The surface covered by this nanobody was the exposed side of a helix near the start of the target chain, together with the turn that followed it and a neighbouring loop. The target was an aminoglycoside phosphotransferase domain-containing protein from Penicillium, possibly a single domain of it. Every structure and every verdict on binding here came from prediction, and none from experiment.

Target sequence: MNTESDHVKKIQTVLETANFAHLCSEATKIRQREDSLDVLTCSVNTEKFTSGTCNLVVALTFSDSTQWVARIMLPQDDDDDVAKLLLSEIVSMDFVRSKTTIPVPRIFGHNVSKNDFGFPYLLMEALPGTVLENR

Starting nanobody: DVQLVESGGGVVQPGGSLRLSCVASGYSVSSLSQGWYRQAPGKEREKVAHILRSGTLIYADSAKGRFTISRDESKNTVYLQMNSLRPEDTAAYYCRAINVRAMKDYWGQGTLVTVSS

Residues are numbered sequentially along each chain, not by an antibody scheme. In the starting model, the binder's CDR1 and CDR2 lay against the helix that carried target K9, Q12, T13, E16 and T17, while CDR3 extended to target N19, C24, T46 and E47. Each design was made from the best one so far, called the template, and compared with it.

The first design, R101L, was predicted to destabilize the complex severely. In CDR3, R101 had formed a salt bridge with target E47, and with leucine in its place no reliable binding mode emerged. Leucine has no charge to offer a carboxylate, so the loss of that pairing was the likely cause.

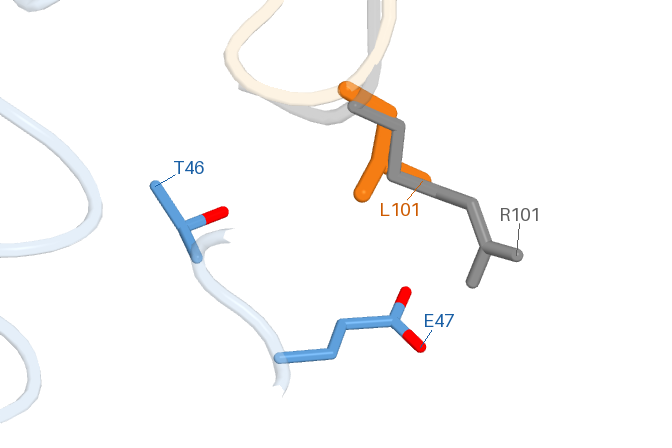
R101L beside target T46 and E47, with the old side chain in gray, the new one in orange and target residues in blue. These views use one predicted model apiece and draw its polar contacts as dashes; a bond that most other predictions lack is treated as absent in the text.

With L52Q/M103Q, predicted affinity was much lower. L52 in CDR2 had rested against target Q12 and E16, and M103 in CDR3 against target C24, but the variant could not be placed with confidence. Both changes put a polar amide where a nonpolar side chain had made contact, and either could have been responsible.

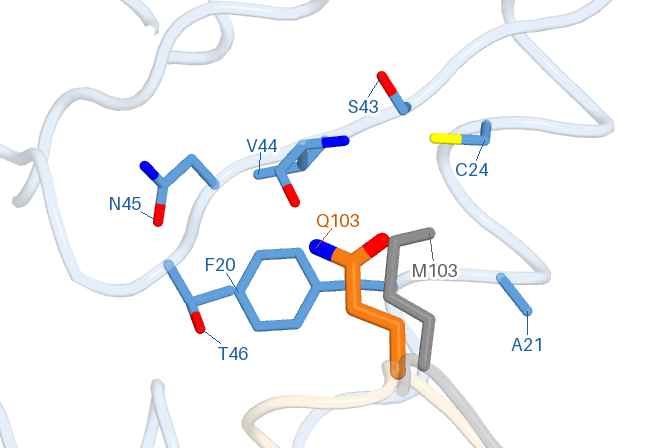
M103Q near target F20, A21 and C24, with the variant laid onto the template's pose.

The modelled interface deteriorated sharply with H50F/M103F. Binder H50, in CDR2, had touched target T17, and M103 had touched target C24; afterwards the nanobody's position was uncertain. Phenylalanine lacks both the polar nitrogens of histidine and the flexibility of methionine, though the pair did not reveal which loss mattered.

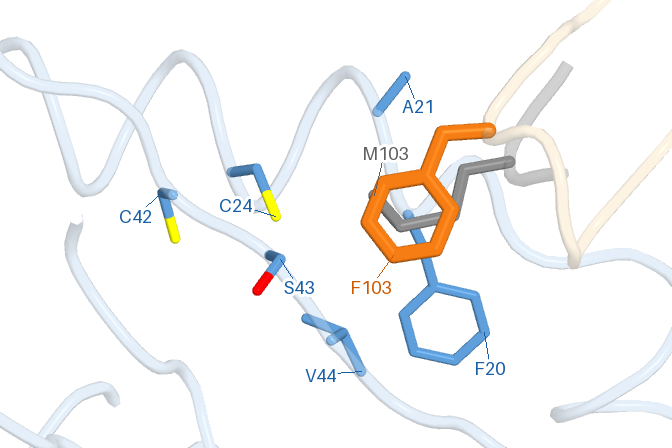
M103F among target F20, A21, C24 and V44.

N99D left predicted affinity essentially unchanged, and the template was retained. Neither asparagine nor aspartate at this CDR3 position made lasting contact with the target, which probably explains why the added charge counted for little.

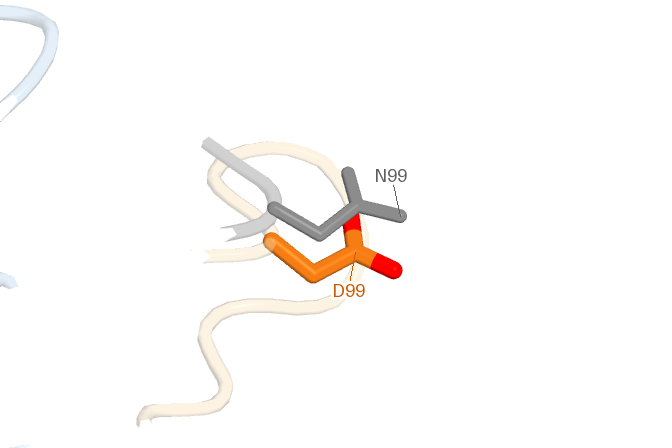
N99D, with no target residue close enough to be drawn.

I98N/V100S was predicted to stabilize the complex, and this design became the template. In CDR3, I98 had lain against target T17, and V100 against target L15, E16 and T46. The new N98 only grazed target E16, T17 and A18, whereas S100 hydrogen-bonded to the backbone of target L15 and settled against F20. A small hydroxyl side chain plausibly suited the exposed backbone near the end of the helix, although the two changes were not tested separately.

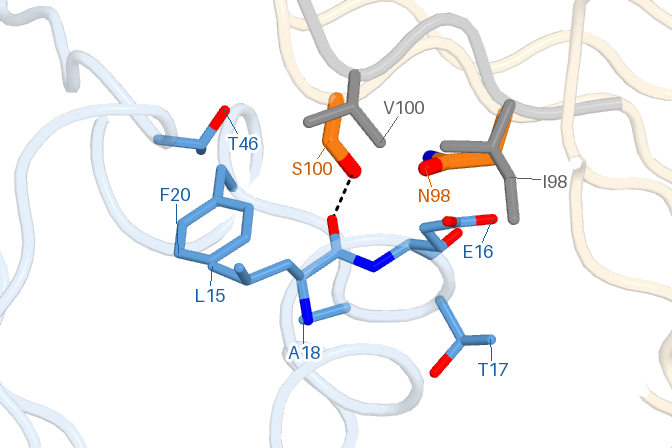
I98N/V100S alongside target L15, E16, T17, A18 and F20.

For S100R, predicted affinity fell steeply. The serine's hydrogen bond to target L15 and its contact with F20 gave way to a model with no dependable pose. This site had accommodated valine and serine, so arginine was probably too large for it.

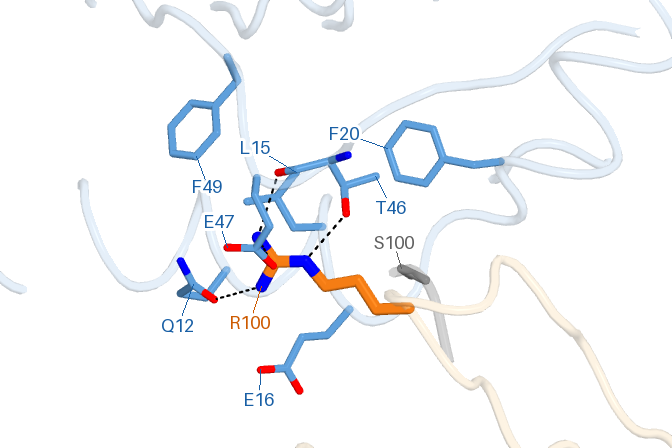
S100R near target L15, E16, F20 and T46.

S33N/L52V made the modelled interface deteriorate badly. S33 in CDR1 had hydrogen-bonded to the backbone of target E16, and L52 had covered target Q12 and E16; the variant found no convincing placement. Asparagine may have crowded the helix, or the shorter valine may have failed to reach it.

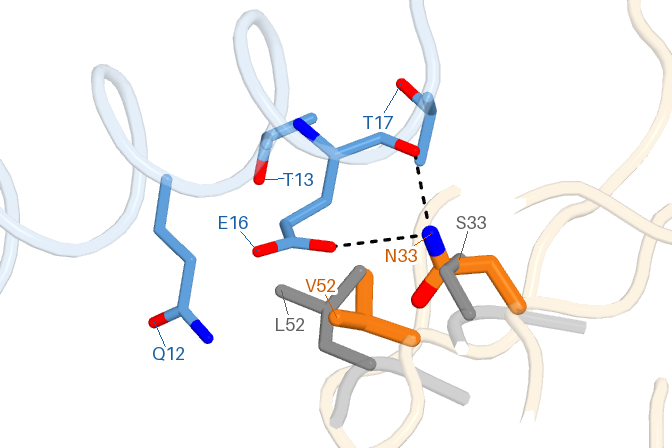
S33N/L52V facing target Q12, T13, E16 and T17.

The next design, H50Y/N98V, was predicted to bind about as well as the template and did not replace it. Y50 leaned on target T17 as histidine had, while V98 brushed target E16 and A18, much as the lightly engaged asparagine had. Position 50 could therefore hold a larger ring, at least in this combination, and position 98 showed no clear need for a polar group.

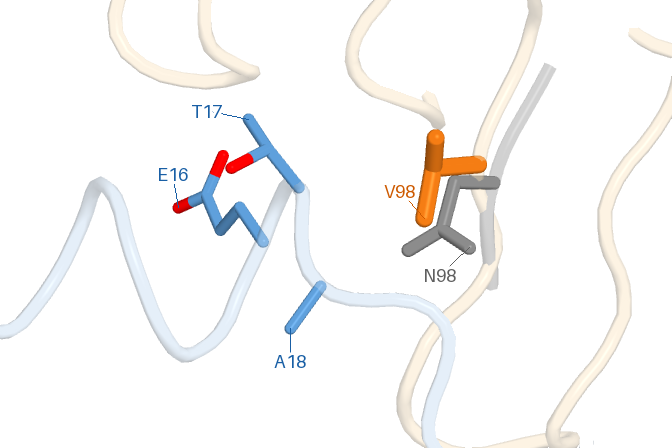
N98V next to target E16, T17 and A18.

L52H/T56E was predicted to destabilize the complex greatly. These CDR2 positions had met the helix, L52 at target Q12 and E16 and T56 at target K9, and no trustworthy pose remained. A glutamate near a lysine might seem complementary, but any such attraction did not rescue a design that also replaced leucine with a polar ring.

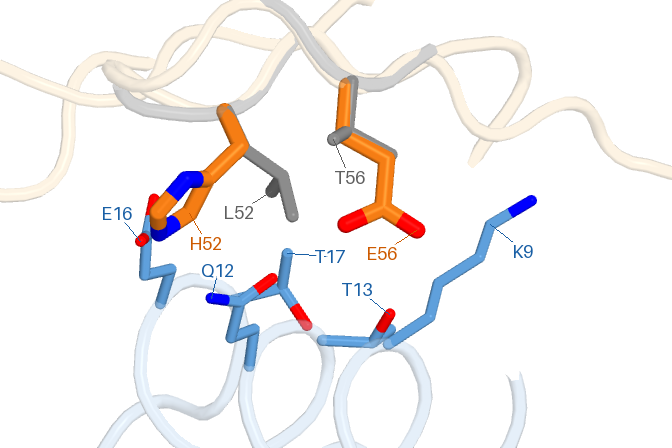
L52H/T56E near target K9, Q12 and E16, with the variant superimposed on the template's pose.

L52N alone gave a far lower predicted affinity. Where leucine had packed against target Q12 and E16, asparagine left the binding mode unresolved. The two side chains have similar shapes, so this single change suggested that nonpolar character mattered here. Glutamine and glutamate have polar tips, but their carbon stems can form a bed for a hydrophobic group.

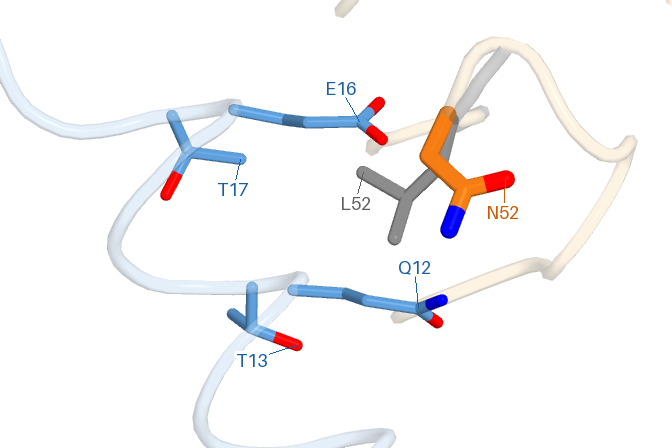
L52N beside target Q12, T13 and E16, shown on the template's pose.

With I58Y/M103I, the modelled interface deteriorated markedly. In the template, I58 of CDR2 touched target K9, and M103 now spanned target F20, C24, S43 and V44. The variant could not be docked reliably. Isoleucine is hydrophobic, but it branches close to the backbone and may have fitted this patch less well than methionine; the bulk of tyrosine at 58 was an equally possible cause.

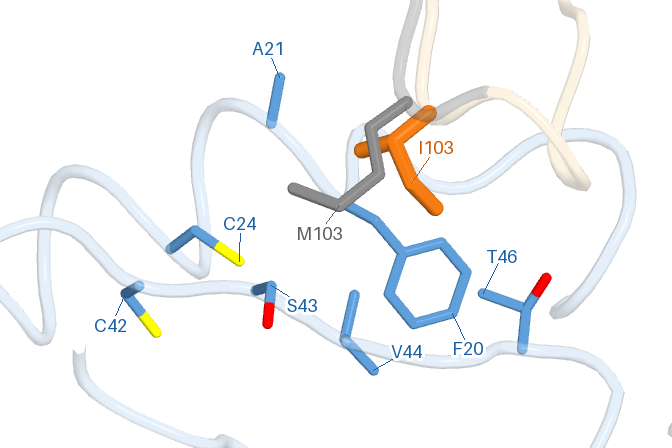
M103I among target F20, C24, S43 and V44.

Predicted affinity was also much lower for S100D/M103F. S100 had bonded to the backbone of target L15, and M103 had filled the patch around target F20 and C24, but the new model had no secure pose. Aspartate cannot ordinarily donate a hydrogen bond to a backbone carbonyl as serine can, and a rigid ring at 103 may have added a poor fit.

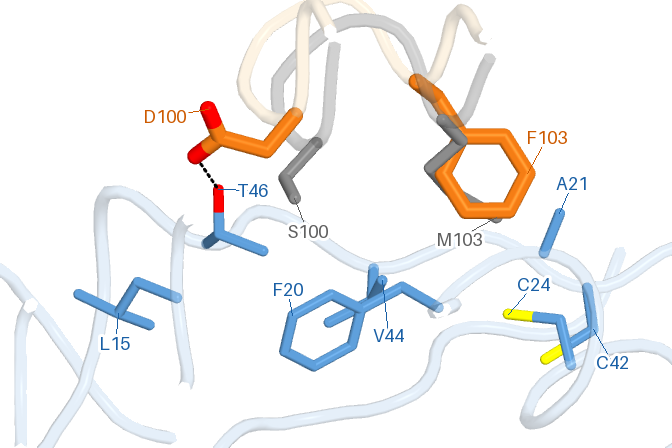
S100D/M103F near target L15, F20, C24 and V44.

L52Y/R53Y was predicted to destabilize the complex heavily. Next to L52, binder R53 had gripped target E16 through a salt bridge, close packing and a hydrogen bond from its own backbone. With tyrosines at both positions, the nanobody's placement became doubtful. The pair removed a positive charge and put broad rings against the helix, and either effect could have been costly.

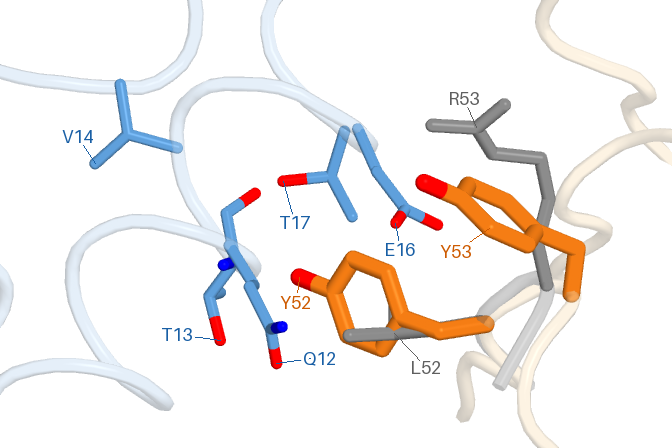
L52Y/R53Y by target Q12, T13 and E16, with the variant laid onto the template's pose.

The modelled interface improved with S33A/L57K, which was carried forward as the template. A33 gave up serine's hydrogen bond to the backbone of target E16 and simply packed against that residue. Position 57 in CDR2 had no steady target contact as either leucine or lysine. Elsewhere, binder L52 gained contact with target T13, and framework K47 of the binder hydrogen-bonded to the backbone of target G118. Alanine may have let the nanobody sit more snugly, but an indirect contribution from K57 could not be excluded.

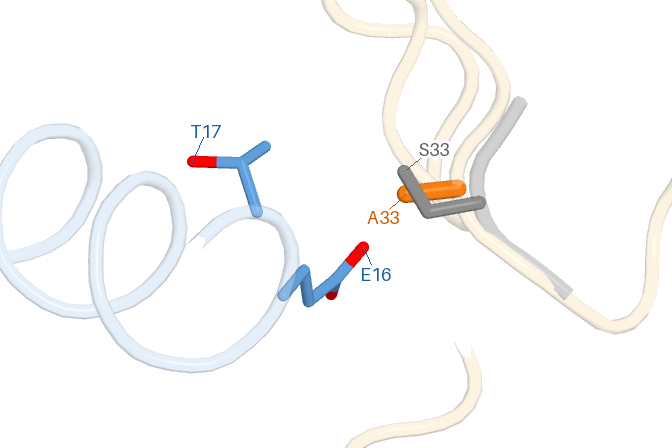
S33A against target E16 and T17.

A33V lowered predicted affinity greatly. Valine made only glancing contact with target E16, where alanine had packed against it. Binder L52 lost target T13, and binder R53 lost both its backbone hydrogen bond to E16 and its packing there. A new salt bridge between binder E46 and target K114 did not compensate. The extra methyl groups seemed to have wedged CDR2 away from the helix.

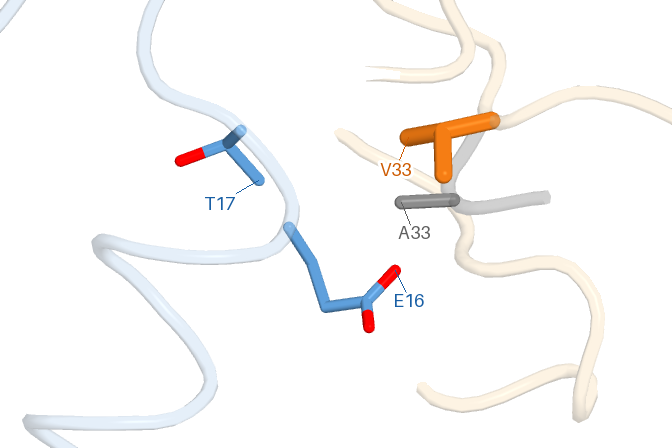
A33V beside target E16 and T17.

L52M/R53K was predicted to destabilize the complex substantially. M52 touched target Q12, T13 and E16 just as leucine had, and K53 kept the backbone hydrogen bond and packing at E16, but the salt bridge disappeared. Lysine's shorter reach and compact charged tip may have served less well than arginine's broad guanidinium group, although methionine could have shared the blame.

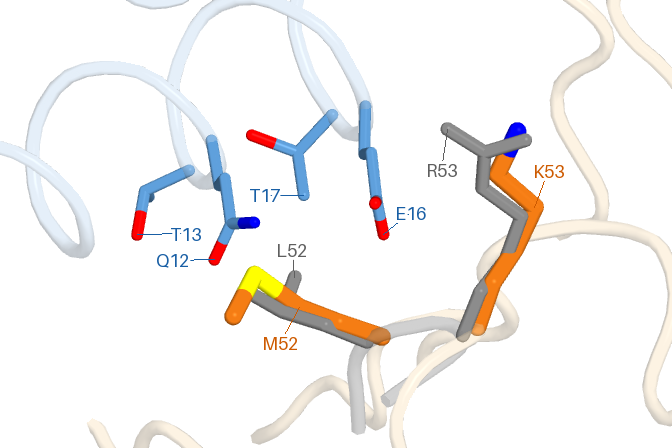
L52M/R53K facing target Q12, T13 and E16.

Predicted affinity was higher with D105V, and it became the template. At the end of CDR3, aspartate had both hydrogen-bonded to and packed against target N19; valine kept only the packing. Binder N98 gained contact with target T17, while binder R101 lost its packing on target E47 but kept the salt bridge. The contacts did not clearly explain the gain, though removing a charge may have made this position cheaper to bury.

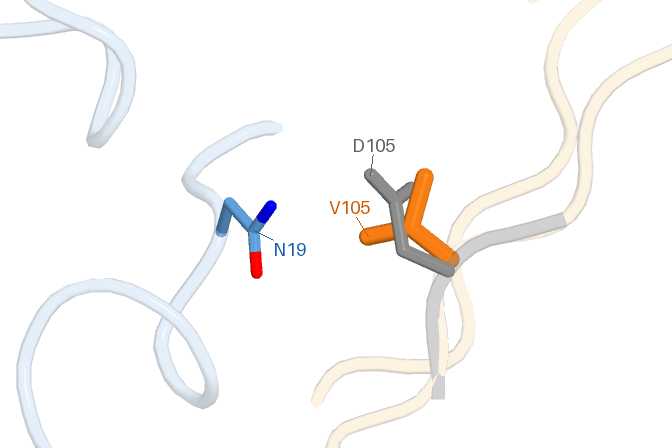
D105V next to target N19.

With L52R/R53K, the modelled interface deteriorated drastically. L52 had covered target Q12, T13 and E16, and R53 had paired with E16, but the variant had no credible pose. Adjacent positive charges evidently did not substitute for that arrangement, perhaps because a nonpolar contact and the original arginine were lost together.

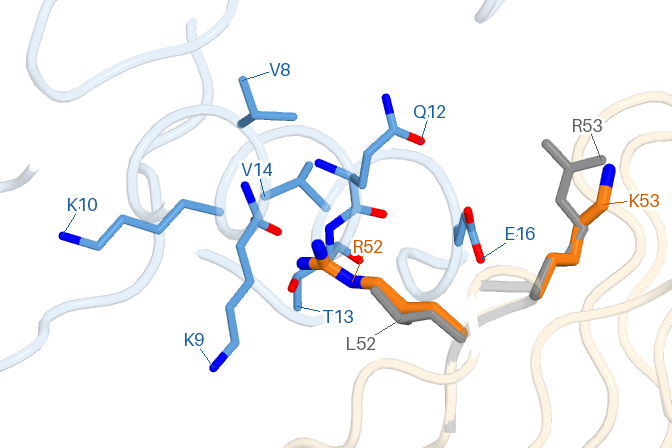
L52R/R53K near target K9, Q12, T13 and E16, superimposed on the template's pose.

The best design overall carried S33A/L57K/I98N/V100S/D105V. Its predicted affinity was far higher than that of the starting nanobody, and its interface was modelled with confidence.

Final nanobody: DVQLVESGGGVVQPGGSLRLSCVASGYSVSSLAQGWYRQAPGKEREKVAHILRSGTKIYADSAKGRFTISRDESKNTVYLQMNSLRPEDTAAYYCRANNSRAMKVYWGQGTLVTVSS

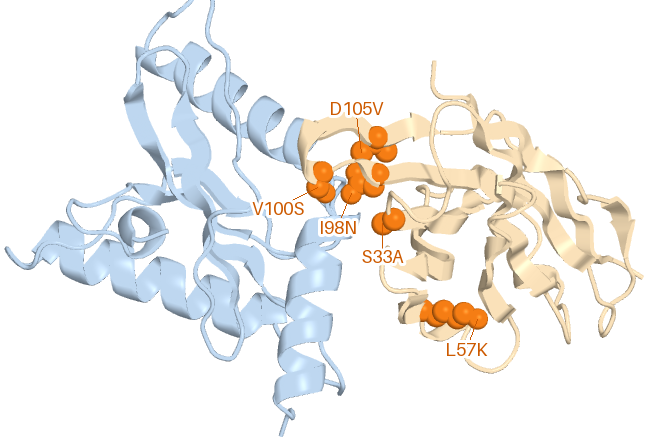
The final complex, with the target in pale blue, the binder in pale orange and the side chains that differ from the start as orange spheres.

The predictions favored a close fit around target E16, with a very small side chain at binder position 33, leucine at 52 and arginine at 53. Binder H50 and T56 rested on target T17 and K9, and framework K47 reached target G118. In CDR3, the favored arrangement used R96, N98 and a small S100 to hydrogen-bond to the target backbone from L15 to A18, arginine at 101 to pair with target E47, and valine over aspartate at 105 beside target N19. Flexible, nonpolar M103 covered target F20, A21, C24 and S43; every design that replaced it fared much worse in prediction, though each also carried another change.

The clearest things to avoid, by these predictions, were added bulk at binder positions 33 and 100, a polar residue in place of L52, and a hydrophobic one in place of R101. Replacing R53 looked risky too, although it was only tried alongside changes at 52. The modelled surface favored side chains sized to let the nanobody lie close to the helix, with its arginines reaching target E16 and E47.